# Substitutions in a minibinder against a TetR-type protein

A phenylalanine stands out on the helical surface of this target, an HTH tetR-type domain-containing protein. Nonpolar side chains from the first and third helices of a 69-residue minibinder gather around its ring.

Target sequence: MTGERGERGAYHHGALPEALVAAALEVLDEQGQEKVSVREVARRAGVSAGAPFRHFADRRALLTALADRVLADYACWQEAQVAASDAAGRSGMRALGLGCVRYALRHPRRFELLRSRAFTAVRDPELRDQLEFFDRALTGQVAADQAAGKLRPGDPEVVGLAGQALVYGLAQMIVDGYLPAEKAEELAVRVLDTFGEGVANRPGR

Starting binder: SMKLSKESKDKISAFLDLVANGSMKHRGKSDEEKVKIAEEIESNVRKLHDGLNQKEKDIALVVYLRMSM

In silico complex, binder last:
């Protein structure tokens, strides 16, 4: 058991790595990724300045653990978006796109951390073949939706890339403050619905 | 280049699929039931993610962002 008194309920023995990541998340949300440091996280968790180094060798290791936590939280967020969309009778694809945009609006600093880490990962030559495998699987899902009549016929790689570019661009514009925050969600809905109408299988209008 | 084992591909795919396929469980449920279902799904998401090694997590991150389109 830790004997480090002065913790304000943020730490219990055997849970220090989790408490440090939780503190890092608070710093991320409040001050941004650049303010996440081992020292600041220790201070916020109510532990000595040296205690975190037993679990995180440096700031990079801490940010890696933070990004892993944020990805898991993002997955939970997206599941909730898909579930709410299904209850309202709307498509899951639309829900994922809007979920991403809403996440960037609600948690801009978490989105930026995920984007920053994803950018590093796509440049890692050791991961290239694996990323290509899953890119083909995503394209295959678009092609399957076209074959099932959910989407109009077309080039599934281009359709997939167009959707990715649109959602990512909207999310990044929100993070950068390019879109006014009070209008961002409404505009994103209209933009995504316009795209969806363009790629949907026409019902005979 | 490094190859993924079938086991790694299956683990990454299970993590990705949980989000895409979980929505039907909420249909017709009360608000109280939906809270319990959301808690179960969150637990499963975290379990699947914790089962990934760091390279698998990095791959899952990239694919998850791309899948959000």
């Amino acid at each position: 058991m830790t004997g480090e008194r002065g913790e304000r309920g943020a730490y219990h023995h055997g849970a220090l790595p989790e408490a440090l990541v939780a503190a890092a998340l608070e710093v991320l949300d409040e001050q941004g990724q650049e303010k996440v440091s081992v020292r600041e996280v220790a201070r916020r968790a109510g532990v000595s300045a040296g205690a975190p180094f037993r679990h995180f060798a440096d700031r990079r290791a801490l940010l890696t653990a933070l990004a892993d936590r944020v990805l898991a939280d993002y997955a939970c967020w997206q599941e909730a978006q898909v579930a709410a969309s299904d209850a309202a009778g709307r498509s899951g694809m639309r829900a994922l796109g809007l979920g991403c945009v809403r996440y960037a609006l609600r948690h801009p600093r978490r989105f930026e951390l995920l984007r920053s880490r994803a950018f590093t990962a796509v440049r890692d030559p050791e991961l290239r073949d694996q990323l290509e495998f899953f890119d083909r699987a995503l394209t295959g899902q678009v092609a399957a939706d076209q074959a099932a009549g959910k989407l109009r016929p077309g080039d599934p790689e281009v359709v997939g890339l167009a959707g990715q570019a649109l959602v990512y661009g909207l999310a990044q514009m929100i993070v950068d403050g390019y879109l006014p925050a009070e209008k961002a969600e409404e505009l994103a809905v209209r933009v995504l619905d316009t795209f969806g109408e363009g790629v949907a299988n026409r019902p005979g209008r | 280049s490094m190859k993924l084992s079938k086991e790694s591909k299956d683990k990454i795919s299970a993590f990705l699929d949980l989000v895409a396929n979980g929505s039907m469980k909420h249909r017709g449920k009360s608000d109280e039931e939906k809270v319990k279902i959301a808690e179960e799904i969150e637990s499963n998401v975290r379990k699947l993610h914790d089962g990934l090694n760091q390279k698998e997590k990095d791959i899952a991150l990239v694919v998850y962002l791309r899948m959000s389109m």

All structures and outcomes here are computed predictions, untested by experiment.

That phenylalanine is the target's F134. The site also offers a nonpolar stretch around L71 and A75, a patch around A118, and acidic residues including D68 and D135. Each candidate changes the binder and is compared with the baseline, the best design so far.

## K57H and L61V

In the binder's third helix, K57 forms a salt bridge with target D68, while L61 nestles among target L71, L114, R117 and A118. Is the K57H/L61V variant predicted to be the better binder?

No, it is predicted to be far worse. It has no reliable placement on the target, so new contacts cannot be read. Shortening the leucine and giving up the lysine's charge could each contribute.

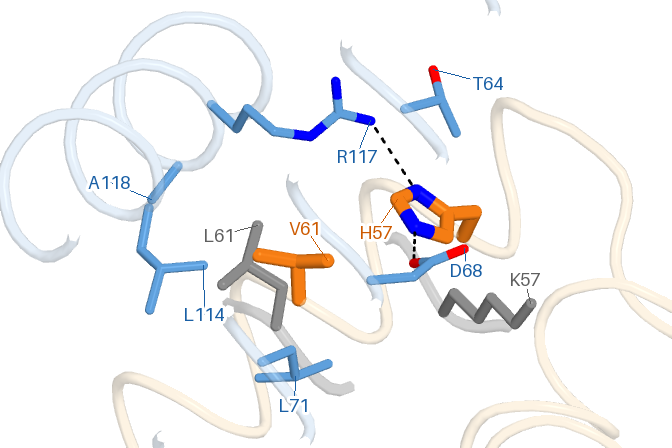
K57H and L61V near target D68, L71, L114 and A118, with old side chains gray, new ones orange and target residues blue. In every panel, a dashed line is a polar contact in that particular model; the text counts only contacts that most of the models share.

## M2K and M24K

Binder M2, in the opening loop, makes a backbone hydrogen bond to target Q130. M24, in the first helix, has no lasting target contact. Is there any binding benefit from lysine at both?

Yes, a predicted benefit, and both substitutions enter the baseline. K2 keeps the hydrogen bond and K24 finds no steady partner, so the contacts do not explain the gain. Extra positive charge may suit this acidic site.

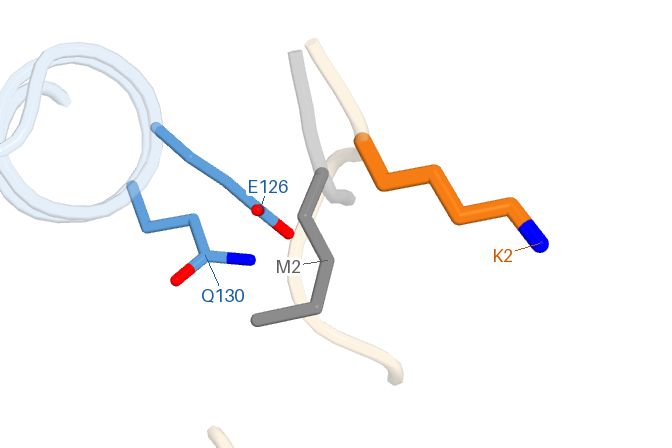
M2K beside target E126 and Q130.

## K9V and V63K

The binder's first-helix K9 rests against target F133, and its third-helix V63 against target F134. Is binding gained or reduced with K9V and V63K?

Predicted binding is sharply reduced. V9 only grazes target F134, while K63 touches that residue, hydrogen-bonds to its backbone and pairs with target D135. Moving a charge out of water into nonpolar surroundings may cost more than these bonds repay, though K9V could share the blame.

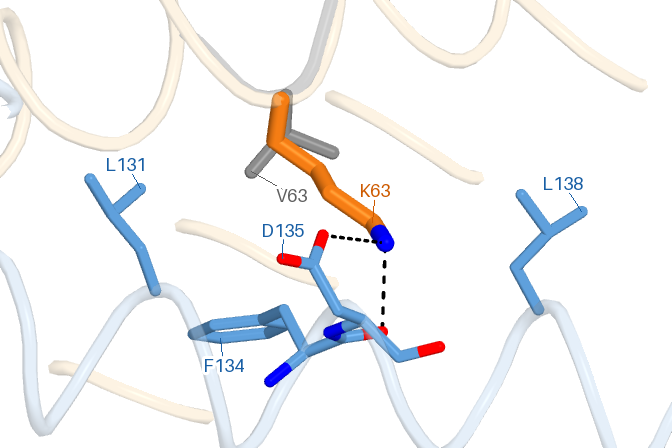
V63K among target L131, F134, D135 and L138.

## K9V and H49I

Binder K9 touches target F133, and H49, in the second helix, meets target D68, L71 and A72. If you tried K9V with H49I, what would you anticipate for binding?

A decline is predicted. V9 holds on to target F133 this time, while I49 keeps target L71 and A72 but loses D68. Binder Q54 also loses its hydrogen bond to that aspartate. Poorer polar contact there is a plausible cause, but neither substitution is tested alone.

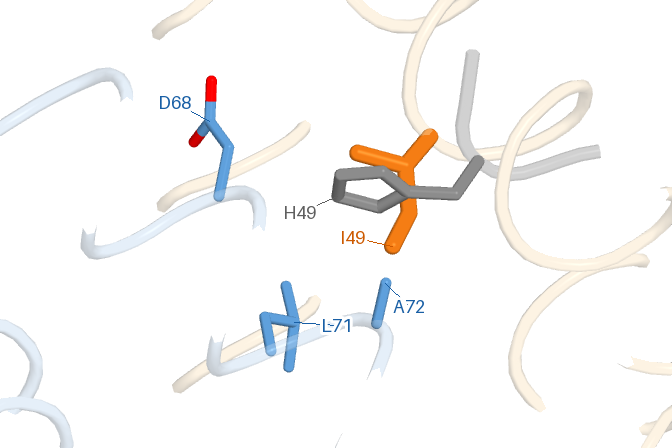
H49I beside target D68, L71 and A72.

## R46E and S68T

The binder's second-helix R46 pairs with target D73 but lies near the like-charged R69. In the binder's tail, S68 hydrogen-bonds to target Y74, Q78 and the G97 backbone, and touches C100. Is the R46E/S68T variant worse at binding than the baseline?

No, they are predicted to be comparable, and the baseline stays. E46 puts a negative charge near target D73, while T68 keeps the bond to target Y74 and touches L96. The salt bridge seems dispensable, unless the substitutions offset each other.

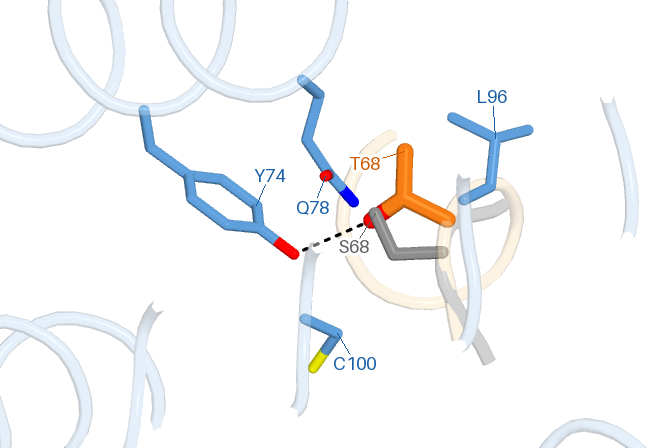
S68T with target Y74, Q78, L96 and C100.

## S1M and E42D

At the binder's tip, S1 touches target E126 and hydrogen-bonds to D129. Its second-helix E42 lies against target C76. Is the S1M/E42D variant a stronger binder than the baseline?

No, it is modelled as equivalent and is not kept. M1 touches target D129 without the hydrogen bond, and D42 still reaches target C76. A bond at a flexible chain end probably contributes little.

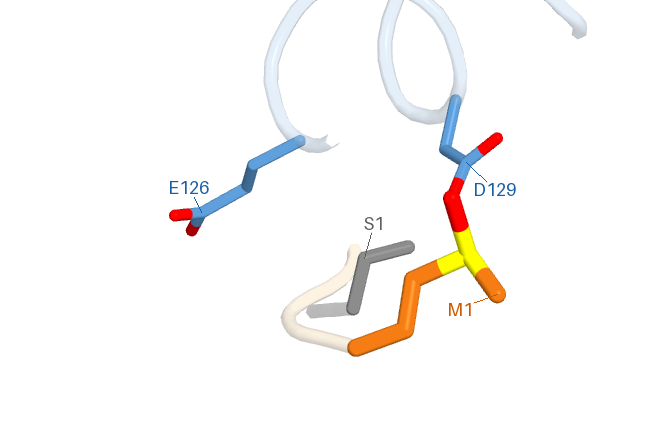
S1M near target E126 and D129.

## I12L and V63A

Binder I12 and V63 approach target F134 from the first and third helices. Is the I12L/V63A variant predicted to be the better binder?

No, it is predicted to be worse. Both new residues still touch target F134, but alanine offers less surface and leucine branches differently from isoleucine. Either could loosen the fit around the ring.

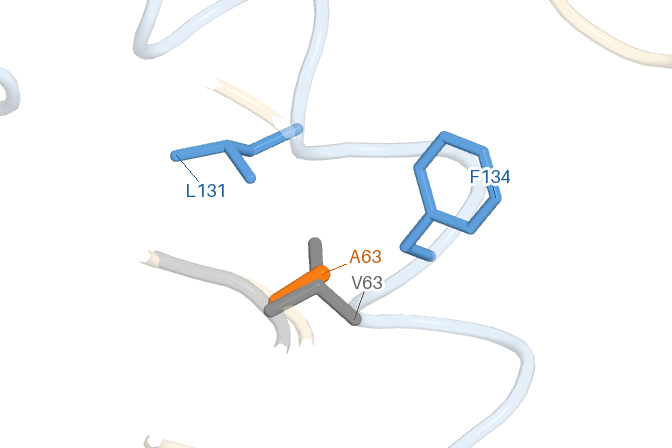
V63A beside target L131 and F134.

## I41Y and L61Y

The binder's second-helix I41 contacts target E79, while its L61 spans target L71, L114, R117 and A118. Does tyrosine at both bring any binding benefit?

None: the pair is a large predicted liability. Y41 adds target C76 to its contacts, but Y61 retains only target L71. The ring probably cannot fit where leucine sits. Together with the valine candidate, this suggests a strict size preference at position 61, although each carries a second substitution.

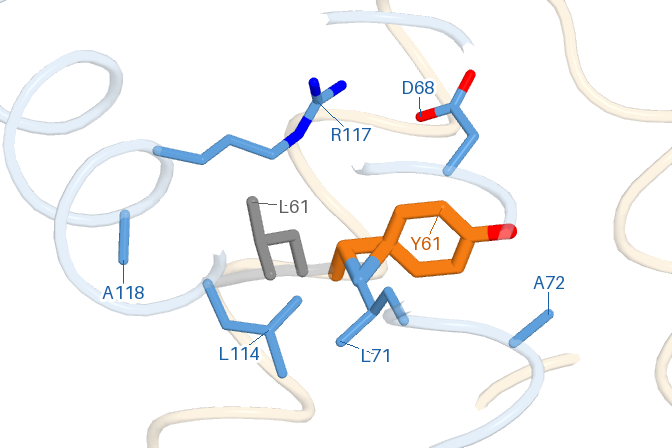
L61Y with target L71, L114, R117 and A118.

## H26M and V45I

H26, ending the binder's first helix, touches target A83. Its second-helix V45 sits against target A75 and C76. Is binding gained or reduced with H26M and V45I?

It is gained in the prediction, and both substitutions join the baseline. M26 only brushes target E79 and A83, while I45 keeps the valine's partners and also reaches E79. Isoleucine's extra carbon may fill spare room, though the credit belongs to the pair.

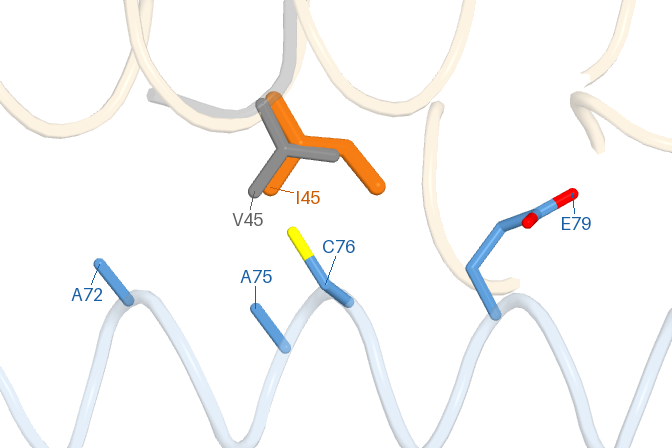
V45I with target A72, A75, C76 and E79.

## R46Y and L65Y

Binder R46 now touches target C76 as well as pairing with D73. The third helix's L65 skims target Y74, L114, R115 and A118. What would you anticipate for binding with tyrosine at both?

Essentially no change is predicted, so the baseline stands. Y46 hydrogen-bonds to target D73 and touches A72 and C76, while Y65 meets target F111, R115, A118 and Y168. Losses elsewhere, including binder K57's salt bridge, may cancel these additions.

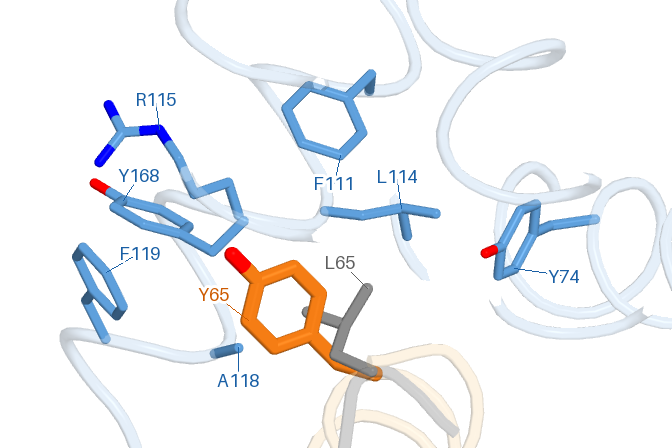
L65Y among target F111, R115, A118 and Y168.

## V19E and K57M

The binder's first-helix V19 lies against target A75, Q78 and E79, and its K57 pairs with target D68. Is the V19E/K57M variant worse at binding than the baseline?

No, their computed binding is comparable, and neither substitution is kept. E19 has no steady contact, but M57 lies along target D68 and L71, and binder F15 and L18 gain contacts that may compensate. Position 57 apparently can do without its charge, which points toward L61V in the first candidate's decline.

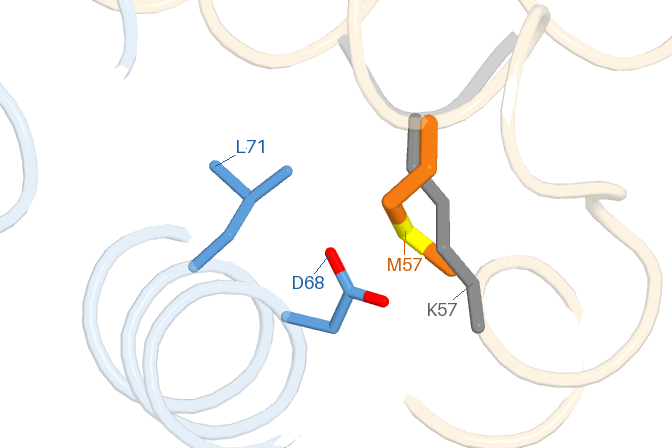
K57M beside target D68 and L71.

## K2H and V63M

Binder K2 makes a backbone hydrogen bond to target Q130, and binder V63 touches target F134. Is the K2H/V63M variant a stronger binder than the baseline?

No, it is predicted to be equivalent, and the baseline holds. H2 keeps the bond and touches target E126, while M63 spreads across target L131, F134 and L138. Set beside lysine and alanine, methionine suggests that position 63 prefers a nonpolar side chain at least as large as valine.

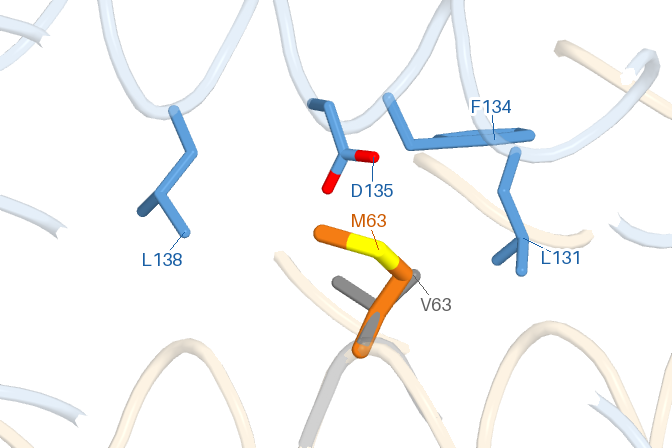
V63M among target L131, F134, D135 and L138.

## S1N and K55Y

In this baseline, binder S1 only grazes target E126, and third-helix K55 lightly meets target E126 and Q130. Is the S1N/K55Y variant predicted to be the better binder?

No, it is predicted to be comparable and is set aside. N1 remains marginal, while Y55 settles against target L127 and Q130. Added contact near this edge seems to count for little.

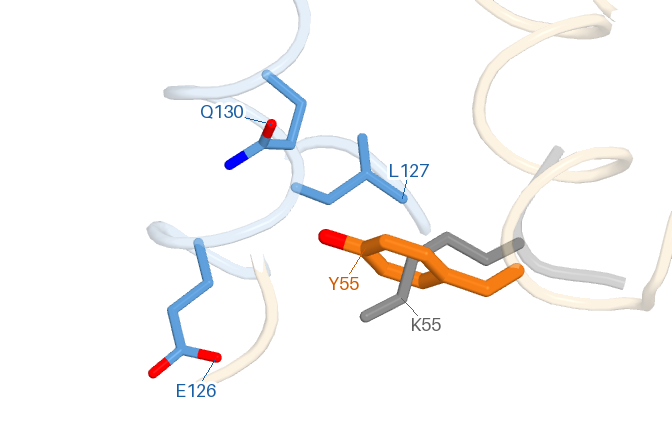
K55Y with target E126, L127 and Q130.

## R46K and V62I

Binder R46 pairs with target D73 and touches C76, while third-helix V62 fits among target A118, V122 and L131. Is there any binding benefit from R46K and V62I?

None, as they are a predicted liability. K46 keeps only target C76, and I62 adds target A121. Since other candidates lose the R46 salt bridge without evident harm, crowding at position 62 is the likelier cause.

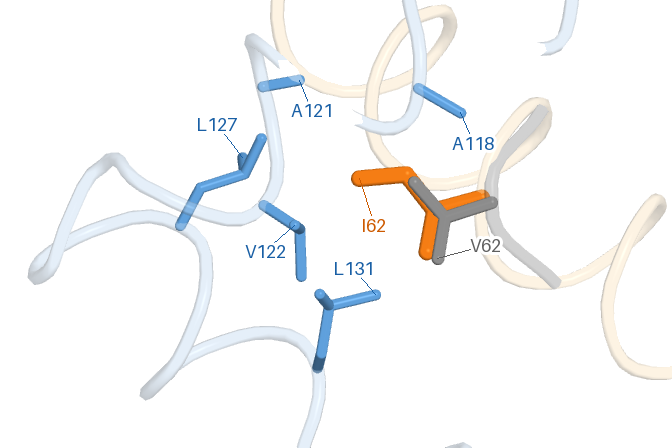
V62I among target A118, A121, V122 and L131.

## E42L and L65N

Binder E42 rests on target C76, and binder L65 lightly contacts target Y74, L114, R115 and A118. Is binding gained or reduced with E42L and L65N?

Modelled binding is reduced. L42 still meets target C76, and N65 just brushes target L114 and A118. Asparagine's amide may lack partners in this largely nonpolar spot, though removing the charge at position 42 could also matter.

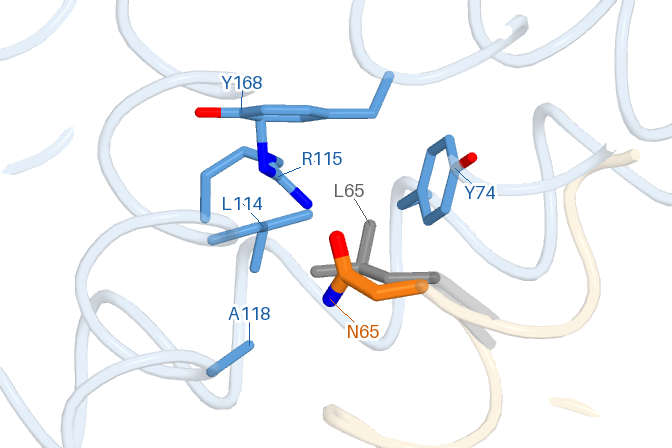
L65N near target Y74, L114, R115 and A118.

## L16F and Y64L

The binder's first-helix L16 touches target F134, and its third-helix Y64 touches target A75. If you tried L16F with Y64L, what would you anticipate for binding?

An improvement is predicted, and both substitutions are carried forward. F16 sets an aromatic ring against target F134, while L64 contacts target Y74 as well as A75. A closer nonpolar fit at either place could account for the gain.

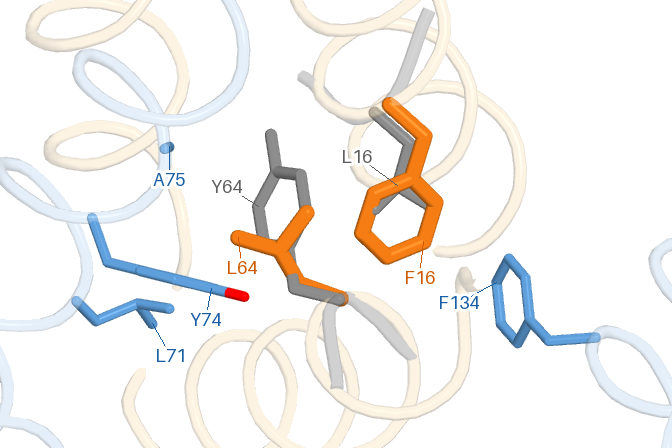
Y64L and L16F with target L71, Y74, A75 and F134.

## R27K and R46V

R27, in the loop after the binder's first helix, forms a salt bridge with target D86. Binder R46 forms another with target D73, close to R69 and C76. Is the R27K/R46V variant worse at binding than the baseline?

No, they are predicted to be comparable, and the baseline is unchanged. K27 has no persistent partner and V46 only skims target C76. These salt bridges may be worth little in water, and removing R46 may also ease repulsion from target R69.

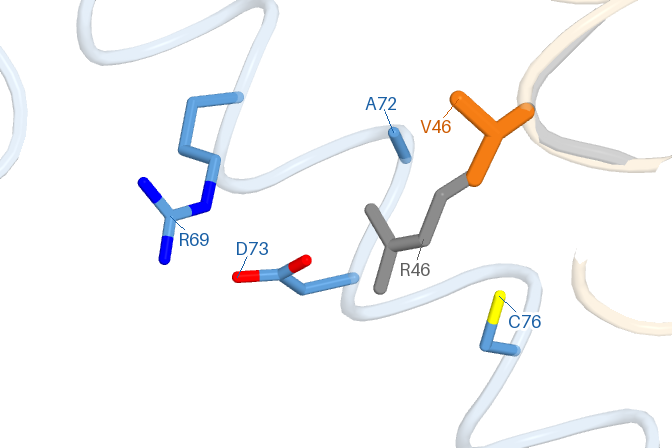
R46V near target R69, A72, D73 and C76.

## I12V and M69F

Binder I12 leans on target F134, and the binder's C-terminal M69 on target M93. Is the I12V/M69F variant a stronger binder than the baseline?

No, its predicted binding is equivalent, and it is not kept. V12 still reaches target F134, while F69 moves to target V142, V159, G160, G163 and Q164. The tail may simply trade one resting place for another of similar value.

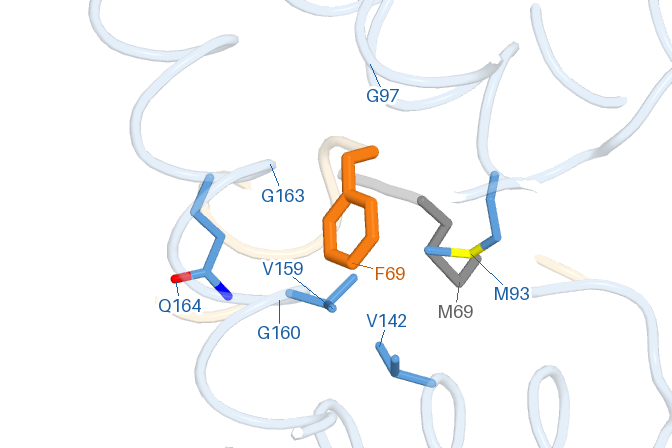
M69F with target M93, V142, V159, G163 and Q164.

## What the target wants from a binder

The best design carries M2K, L16F, M24K, H26M, V45I and Y64L, and is predicted to bind far better than the start.

Final binder: SKKLSKESKDKISAFFDLVANGSKKMRGKSDEEKVKIAEEIESNIRKLHDGLNQKEKDIALVVLLRMSM

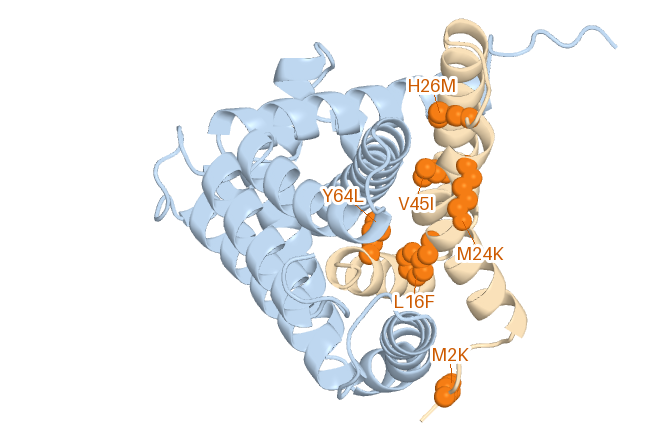
The final complex, with the target pale blue, the binder pale orange and side chains that differ from the start as orange spheres.

The predictions favor well-fitted nonpolar contacts, although paired substitutions leave each position's role an inference. Around target F134, they favor binder F16, isoleucine or valine at 12, and valine or methionine at 63. At the patch around target A118, they favor keeping binder L61 and V62, with leucine or tyrosine at 65. Along target Y74 to E79, they favor binder I45 and L64, and beside target D68, the polar H49. Lysines at binder positions 2 and 24 may complement the acidic surface.

The predictions argue against resizing binder L61, enlarging V62, putting lysine or alanine at 63, or placing a small polar residue at 65. Both candidates with K9V also fare poorly. The chain ends and the salt bridges from binder positions 27, 46 and 57 appear more forgiving. Across the site, the predictions favor a side chain whose size and polarity suit its surroundings over one that merely touches more of the target.